Mutating a minibinder against ribosomal protein S20

The site on 30S ribosomal protein S20 from an Acidobacteriota bacterium is a mostly helical surface where a hydrophobic patch lies among acidic and basic side chains. A binder has to cover that patch while leaving the nearby charges either paired or exposed to water. All structures and binding outcomes here were computed, and none was measured.

Target sequence: MSTKATRRIKELYYDTTKSSIEKDLREAIELFKTLQDEPDRESVAIYMDGLSQMRSEWRIEKARVREKAGRASLKEQPARPQKRKRRLRNK

Starting minibinder, 88 residues: NPPAYMIVFKSGGLLFQLPGGIEAIISLNKKTKRINASLMDGDEFIYLKDISAKLFDKYVEKKKKLTPEQKEAFIKAKKLAEEYIASQ

Predicted complex (target, then binder):
């Protein structure tokens, strides 16, 4: 049981996409709750953190896209100065 | 309103169902007084590893990524775990 659940959590981590992440994280959480031993929970914590991080990053990206789309609809060009990009001198 | 309940794992860890649909797992090491804690809030997952039980509440209160409800849930779960262990 615990071996099957930990394997599935790892599969979810490696297979998740922007479109599936919300469902995949919910499934991983339900599996995590079935792990009765702390060593099992520790062994998958990094994968759970990874799923949670990807969900958070993709939500932030989605919110930024929505904000830019709303700003574009109100104005023709954004007024915000762009941060200058420079190729860093590699030491 | 929602019923709170506790599941005792074979290894001694404790799962709590808390208000707001939040669930928490607390593993308190009685010898070292260190805590591993997980919080599951819908599709949100937070894991706090190896935190001193004495400092746990302060540590949680300082975590900017946690909502007030999530902070309250962690602190409540830790208190319930300590009460259960003391009753054994």
């Amino acid at each position: 049981m615990s071996t099957k659940a930990t394997r599935r959590i790892k599969e979810l981590y490696y297979d998740t996409t922007k479109s599936s992440i919300e469902k995949d994280l919910r499934e991983a959480i339900e599996l995590f709750k079935t792990l009765q031993d702390e060593p099992d929970r520790e062994s998958v914590a990094i994968y759970m953190d990874g799923l949670s991080q990807m969900r958070s990053e993709w939500r932030i990206e989605k919110a930024r896209v929505r904000e830019k789309a709303g700003r574009a609809s109100l104005k023709e060009q954004p007024a915000r100065p762009q941060k200058r990009k420079r190729r860093l001198r590699n030491k | 309103n929602p019923p709170a309940y506790m599941i005792v794992f074979k290894s001694g860890g404790l799962l709590f169902q808390l208000p707001g649909g939040i669930e928490a797992i607390i593993s308190l090491n009685k010898k070292t007084k260190r805590i591993n804690a997980s919080l599951m809030d819908g599709d949100e997952f937070i894991y706090l590893k190896d935190i001193s039980a004495k400092l746990f509440d302060k540590y949680v209160e300082k975590k900017k990524k946690l909502t007030p409800e999530q902070k309250e849930a962690f602190i409540k779960a830790k208190k319930l775990a300590e009460e259960y262990i003391a009753s054994q």

The starting design laid its strands across the site. Binder I25, S38, M40 and F45 covered the patch formed by target I29, F32 and M48, while polar side chains met target K33, E38 and R41. Binder loops reached target Q36 on one side and R55 on the other. Each design was made from the current lead and compared with it, beginning with this one.

Design 1, E23D with F45R, was predicted to weaken binding greatly. In the lead, binder E23 formed a salt bridge with target K33, and F45 lay against the hydrophobic patch. The variant could not be placed reliably. A shorter acid may have missed the lysine, and arginine probably suited the nonpolar surface poorly.

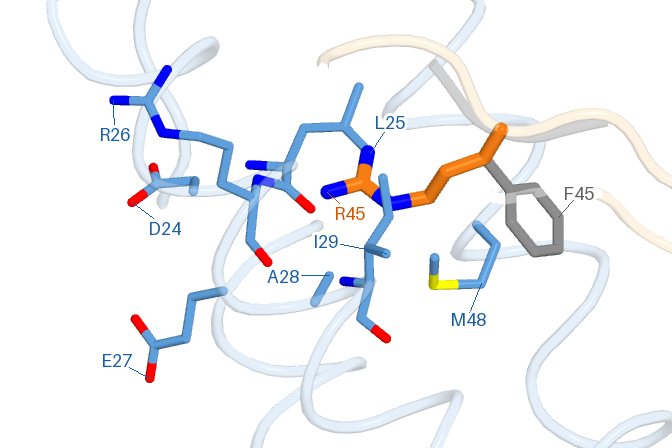
F45R overlaid on the earlier pose near target L25, I29 and M48, with the old side chain gray, the new one orange and target residues blue. Only one of the repeated predictions is pictured each time, with dashes for its possible hydrogen bonds; the discussion ignores those that don't recur across predictions.

Design 2 combined S38G and Y47T and was predicted to be severely damaging. Binder S38 had touched target F32, while Y47 had hydrogen-bonded to target E38 and rested on A45. No dependable binding mode emerged. Glycine may have loosened its strand, and threonine lacks tyrosine's reach.

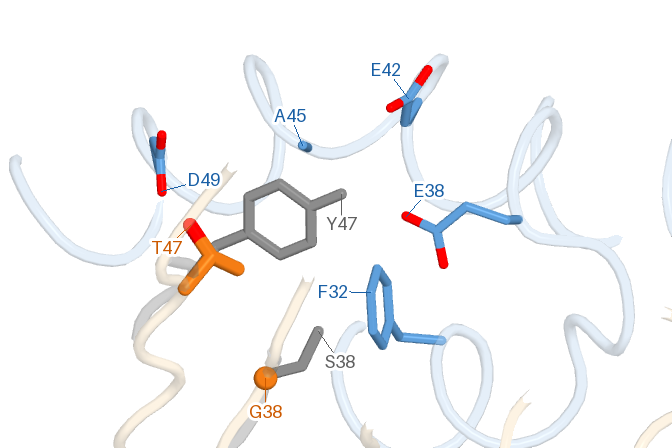
Y47T and S38G overlaid on the earlier pose, with target F32, E38, E42 and A45.

With S27R and M40L, design 3 was predicted to bind far more weakly. Binder S27 had hydrogen-bonded to target E38 and R41, and M40 had contacted target I29 and K33. The new placement was uncertain, but a bulky cation beside target R41 was a plausible liability.

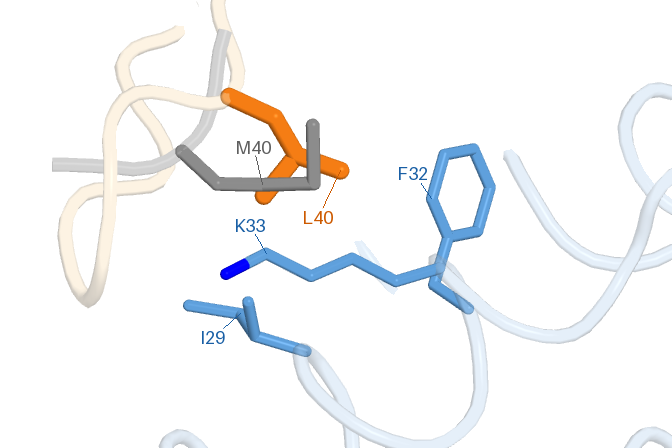
M40L beside target I29, F32 and K33.

Design 4, K10E with M40F, was predicted to strengthen binding and became the current lead. Binder loop residue 10 went from grazing target Q36 to hydrogen-bonding with it through the backbone. On the fourth strand, F40 kept methionine's contacts and added target F32. Either gain could have outweighed the lost bond between binder S27 and target R41.

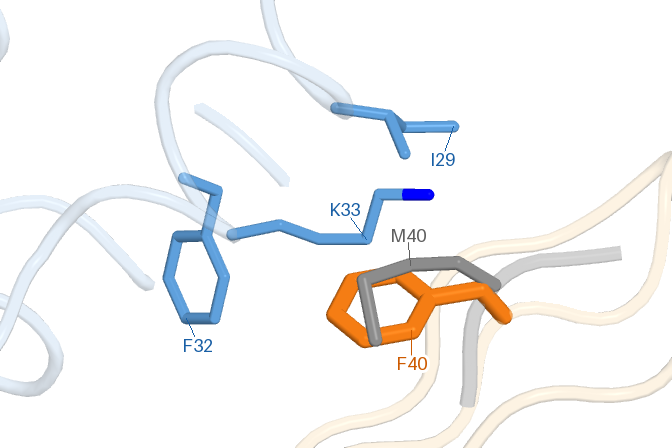
M40F beside target I29, F32 and K33.

Design 5 carried S11A and I25V, which were predicted to be damaging. Binder A11 still touched target D37 but had no hydroxyl to bond to the backbone of target Q36. On the third strand, the shorter V25 kept target R41 and lost F32. Both mutations removed an interaction without replacing it.

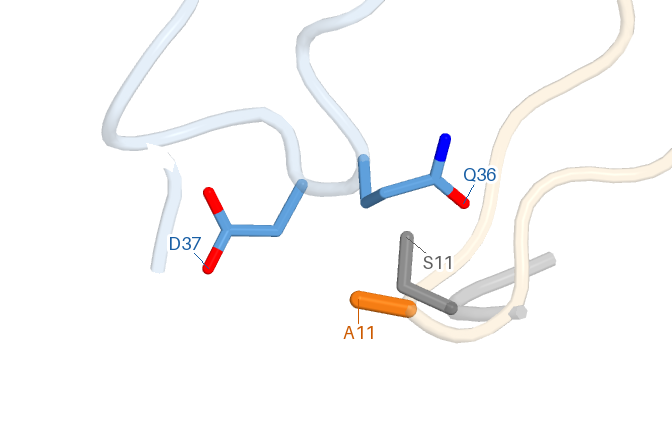
S11A with target Q36 and D37.

In design 6, F9M and E10V were predicted to weaken binding sharply. On the first strand, binder F9 had rested against target Q36, whereas methionine only brushed target K33, L35 and R41. V10 touched target Q36 without the backbone hydrogen bond. Binder S27, F40 and Y47 also lost contacts, suggesting a wider loosening.

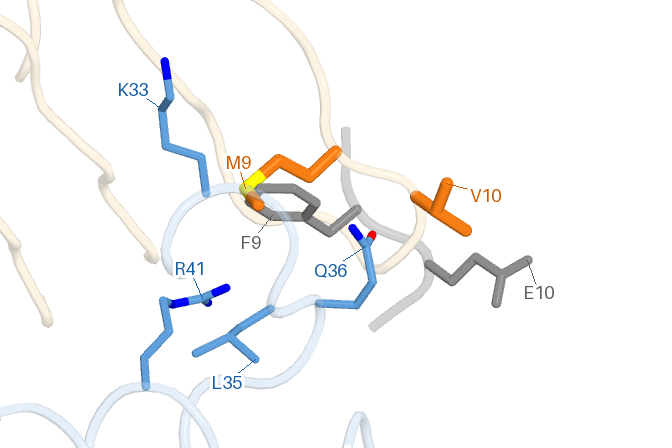
F9M and E10V among target K33, L35, Q36 and R41.

Design 7 introduced F9E and S11D and was predicted to be damaging. Binder E9 made only glancing contact with target Q36 and D37, as did D11 with target E38. The hydrogen bonds from positions 10 and 11 to target Q36 disappeared. Losing the ring, or clustering acids near an acidic stretch of target, may have unseated the loop.

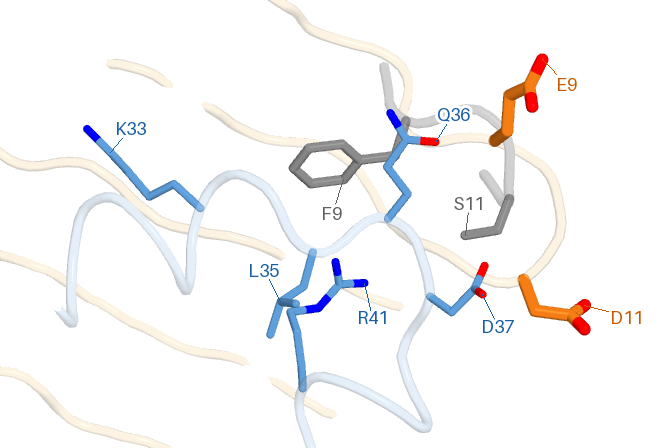
F9E and S11D with target K33, Q36, D37 and R41.

For design 8, E23K with K49H, the prediction was much weaker binding. Binder E23 and K49 had formed salt bridges with target K33 and E42, respectively. The variant had no trustworthy pose, but the first mutation would oppose like charges, and the second would leave a mostly neutral histidine facing the acid.

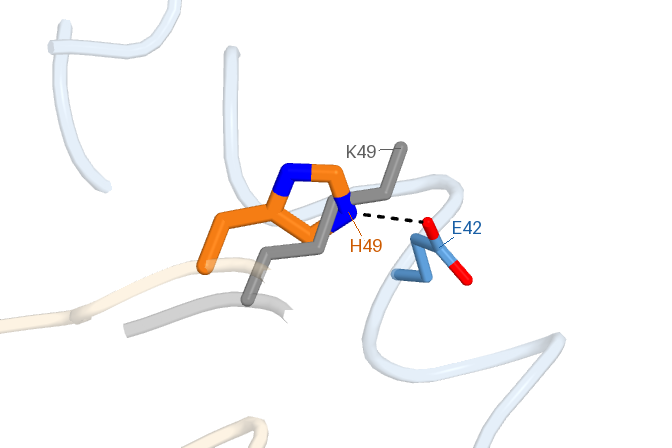
K49H beside target E42.

Design 9, E10H with F45N, was predicted to be highly damaging. Binder E10 had bonded through its backbone to target Q36, and F45 had covered target F32 and M48. No reliable complex was obtained. A small, polar asparagine was probably a poor cover for those hydrophobic residues.

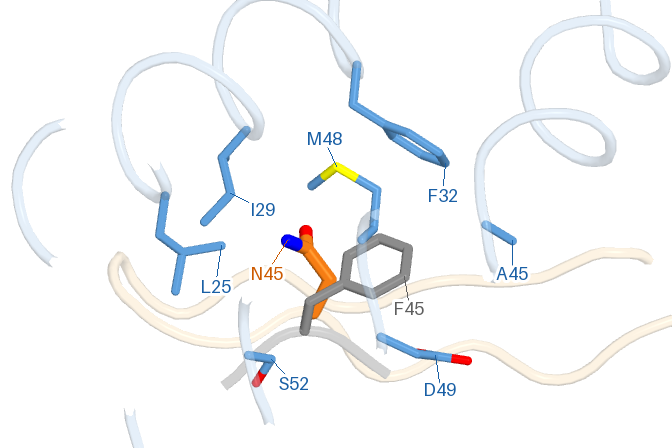
F45N overlaid on the earlier pose, with target I29, F32, M48 and S52.

Design 10 paired S11D with D43L, was predicted to be advantageous, and became the current lead. Binder D11 gained a salt bridge to target R41 and hydrogen-bonded to the target backbone at Q36 and E38, despite the like charge of target D37. The same aspartate had made little contact alongside F9E, so its fit seemed to depend on its neighbors. In the other loop, L43 gave up a salt bridge to target R59, kept the backbone bond to R55, and settled against target E22, R26 and R55. The aliphatic stems of such charged residues can accommodate a leucine.

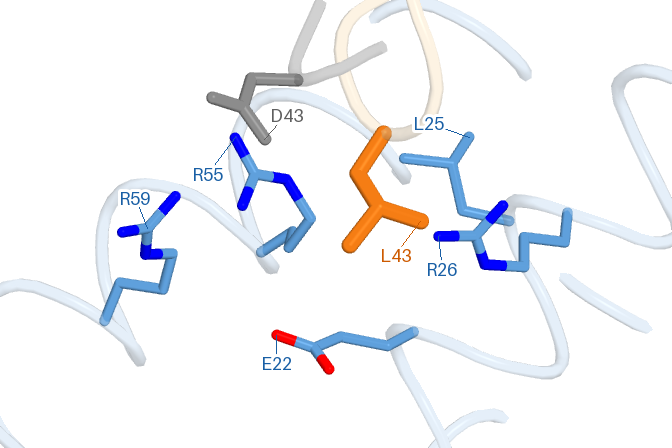
D43L among target E22, L25, R26, R55 and R59.

In design 11, S38A and F40M were predicted to strengthen binding, and both passed into the current lead. Binder A38 touched target F32 as serine had, while the restored methionine kept target I29 and K33 but released F32. Binder S27 gained hydrogen bonds to target E38 and R41. Removing a hydroxyl beside an aromatic ring may have lowered the cost of burial, though alanine's effect was not isolated.

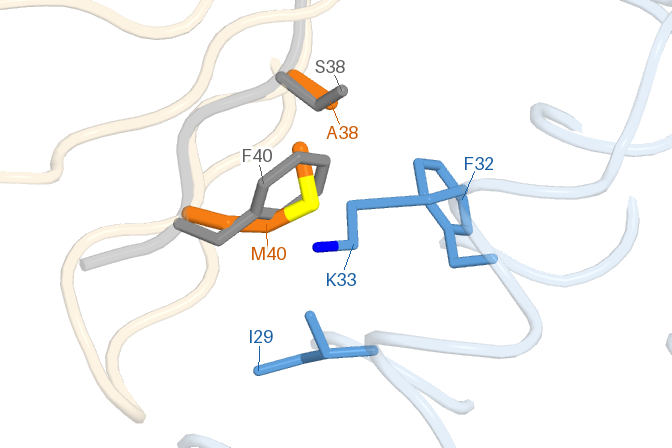
F40M and S38A with target I29, F32 and K33.

Design 12, A38G with F45E, was predicted to weaken binding greatly. Both binder positions had contacted target F32, and the variant could not be positioned with confidence. The likely costs were lost nonpolar cover and a carboxylate pressed toward the hydrophobic patch.

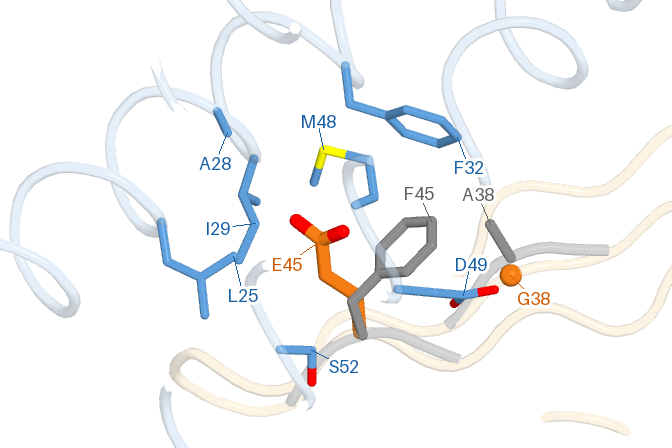
F45E and A38G overlaid on the earlier pose, with target I29, F32, M48 and D49.

F9T and M40F, in design 13, were predicted to be damaging. Binder F9 had by now spanned target K33, Q36 and R41, and threonine retained only Q36. F40 again reached target F32. Since M40F had earlier accompanied an improvement, the lost ring at position 9 was a plausible cause, although the background had changed too.

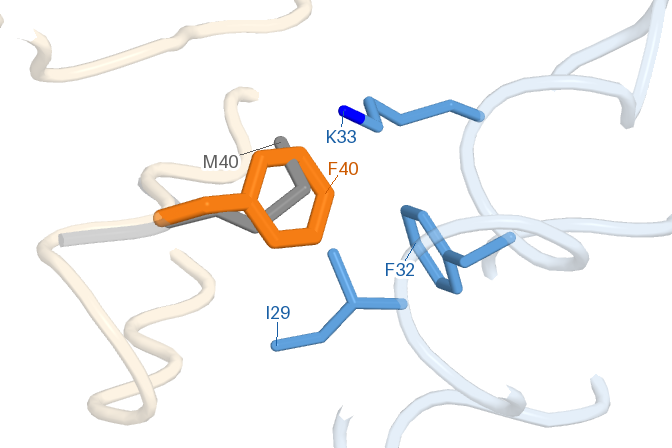
M40F with target I29, F32 and K33.

Design 14 combined E10T and L43D and was predicted to weaken binding. Binder T10 kept the backbone bond to target Q36 and added another hydrogen bond to it. D43 formed a salt bridge with target R26, but lost target L25 and sat near the like-charged E22. The new polar interactions apparently did not repay the loss of leucine's packing.

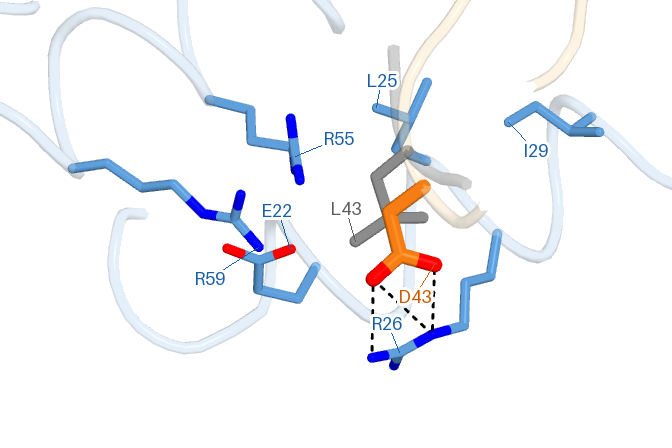
L43D among target E22, L25, R26 and R55.

With F9L and I25W, design 15 was predicted to bind more weakly. Binder L9 held target Q36 but lost K33 and R41. W25 kept isoleucine's contacts and added target E38, while nearby binder S27 lost its bond to target R41. The indole may have crowded this polar network.

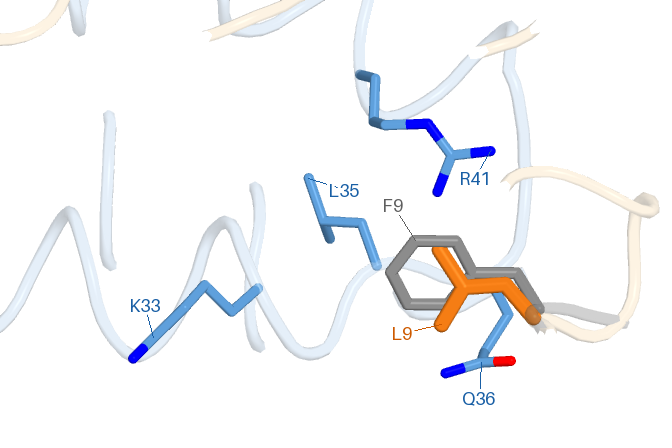
F9L with target K33, L35, Q36 and R41.

Design 16, F9W with F45L, was predicted to be damaging. Binder W9 reached the same residues as phenylalanine, but neighboring E10 and D11 lost their backbone bonds to target Q36. L45 stayed on the hydrophobic patch without its backbone bond to target S52. Keeping nonpolar character apparently did not preserve backbone alignment.

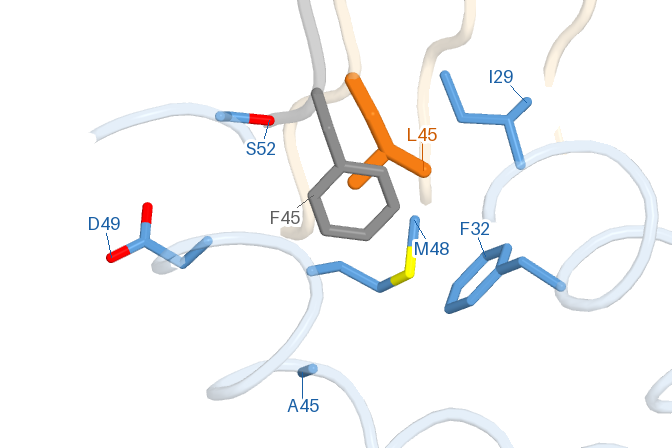
F45L with target I29, F32, M48 and S52.

In design 17, E10H and F45Y were predicted to weaken binding. Binder H10 kept the interactions with target Q36, and Y45 still touched target F32, M48 and D49. However, the backbone bond to target S52 was gone, and binder F9 and Y47 lost target K33 and E42, respectively. Accommodating the hydroxyl may have nudged the fifth strand.

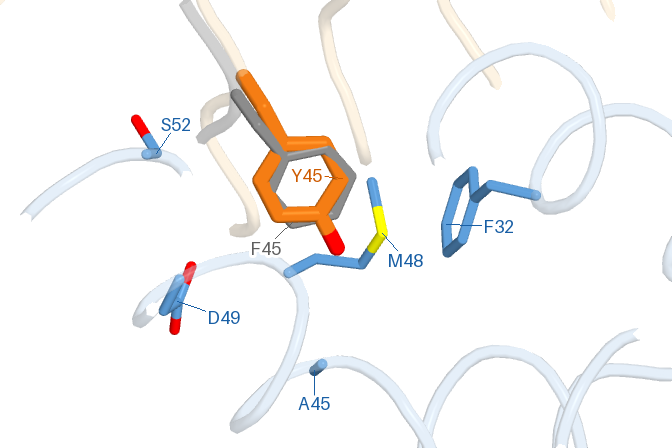
F45Y with target F32, M48, D49 and S52.

Design 18 carried N36A and A38I, a pair predicted to be damaging. Alanine at binder position 36 lost asparagine's hydrogen bond to target E38 and scarcely reached it. Binder I38 still touched target F32, but F45 lost target D49 and S52, perhaps because the branched side chain propped the sheet away.

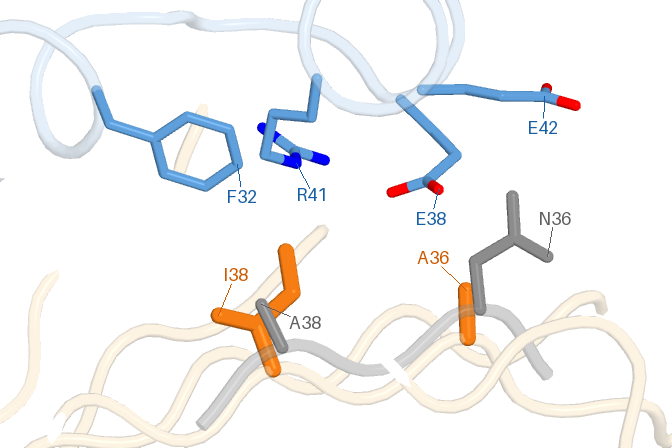
N36A and A38I with target F32, E38, R41 and E42.

Design 19, F9L with F45A, was predicted to weaken binding severely. Binder L9 only skimmed the target. Alanine at position 45 retained the backbone bond to target S52 but lost the ring's packing, and the binder shifted. That hydrogen bond seemed insufficient with both rings removed.

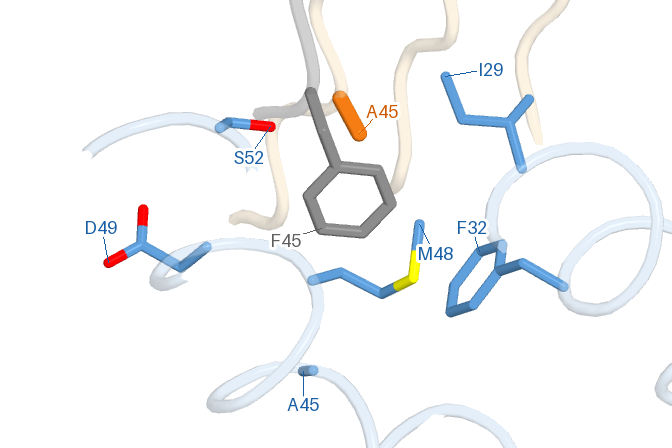
F45A with target F32, M48, D49 and S52.

The best design overall was design 11, which was predicted to bind far better than the start and had a confidently modelled interface. It carried K10E, S11D, S38A and D43L, with position 40 returned to methionine.

Final sequence: NPPAYMIVFEDGGLLFQLPGGIEAIISLNKKTKRINAALMDGLEFIYLKDISAKLFDKYVEKKKKLTPEQKEAFIKAKKLAEEYIASQ

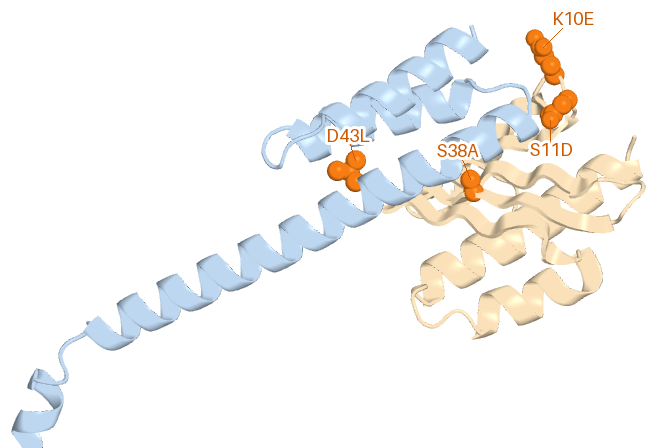
The final complex, with the target pale blue, the binder pale orange and side chains that differ from the start as orange spheres.

Because mutations came in pairs, preferences at single positions remain inferences. At the center, the predictions favored phenylalanine at binder position 45 over target F32 and M48, supported by I25, a small nonpolar A38 and M40, although phenylalanine at 40 also appeared in a lead. On one flank they favored binder F9 beside a loop carrying E10 and D11, which bonded through its backbone to target Q36 and paired an acid with target R41. On the other they favored leucine at 43, against target L25 and the stems of its charged neighbors.

Around the rim, the favored designs kept binder E23 and K49 opposite target K33 and E42, and offered hydrogen bonds to target E38 from binder S27, N36 and Y47. The predictions disfavored every design that replaced F9 or F45, even with another aromatic residue, along with those that put glycine or isoleucine at 38, resized I25, or disturbed these polar partners.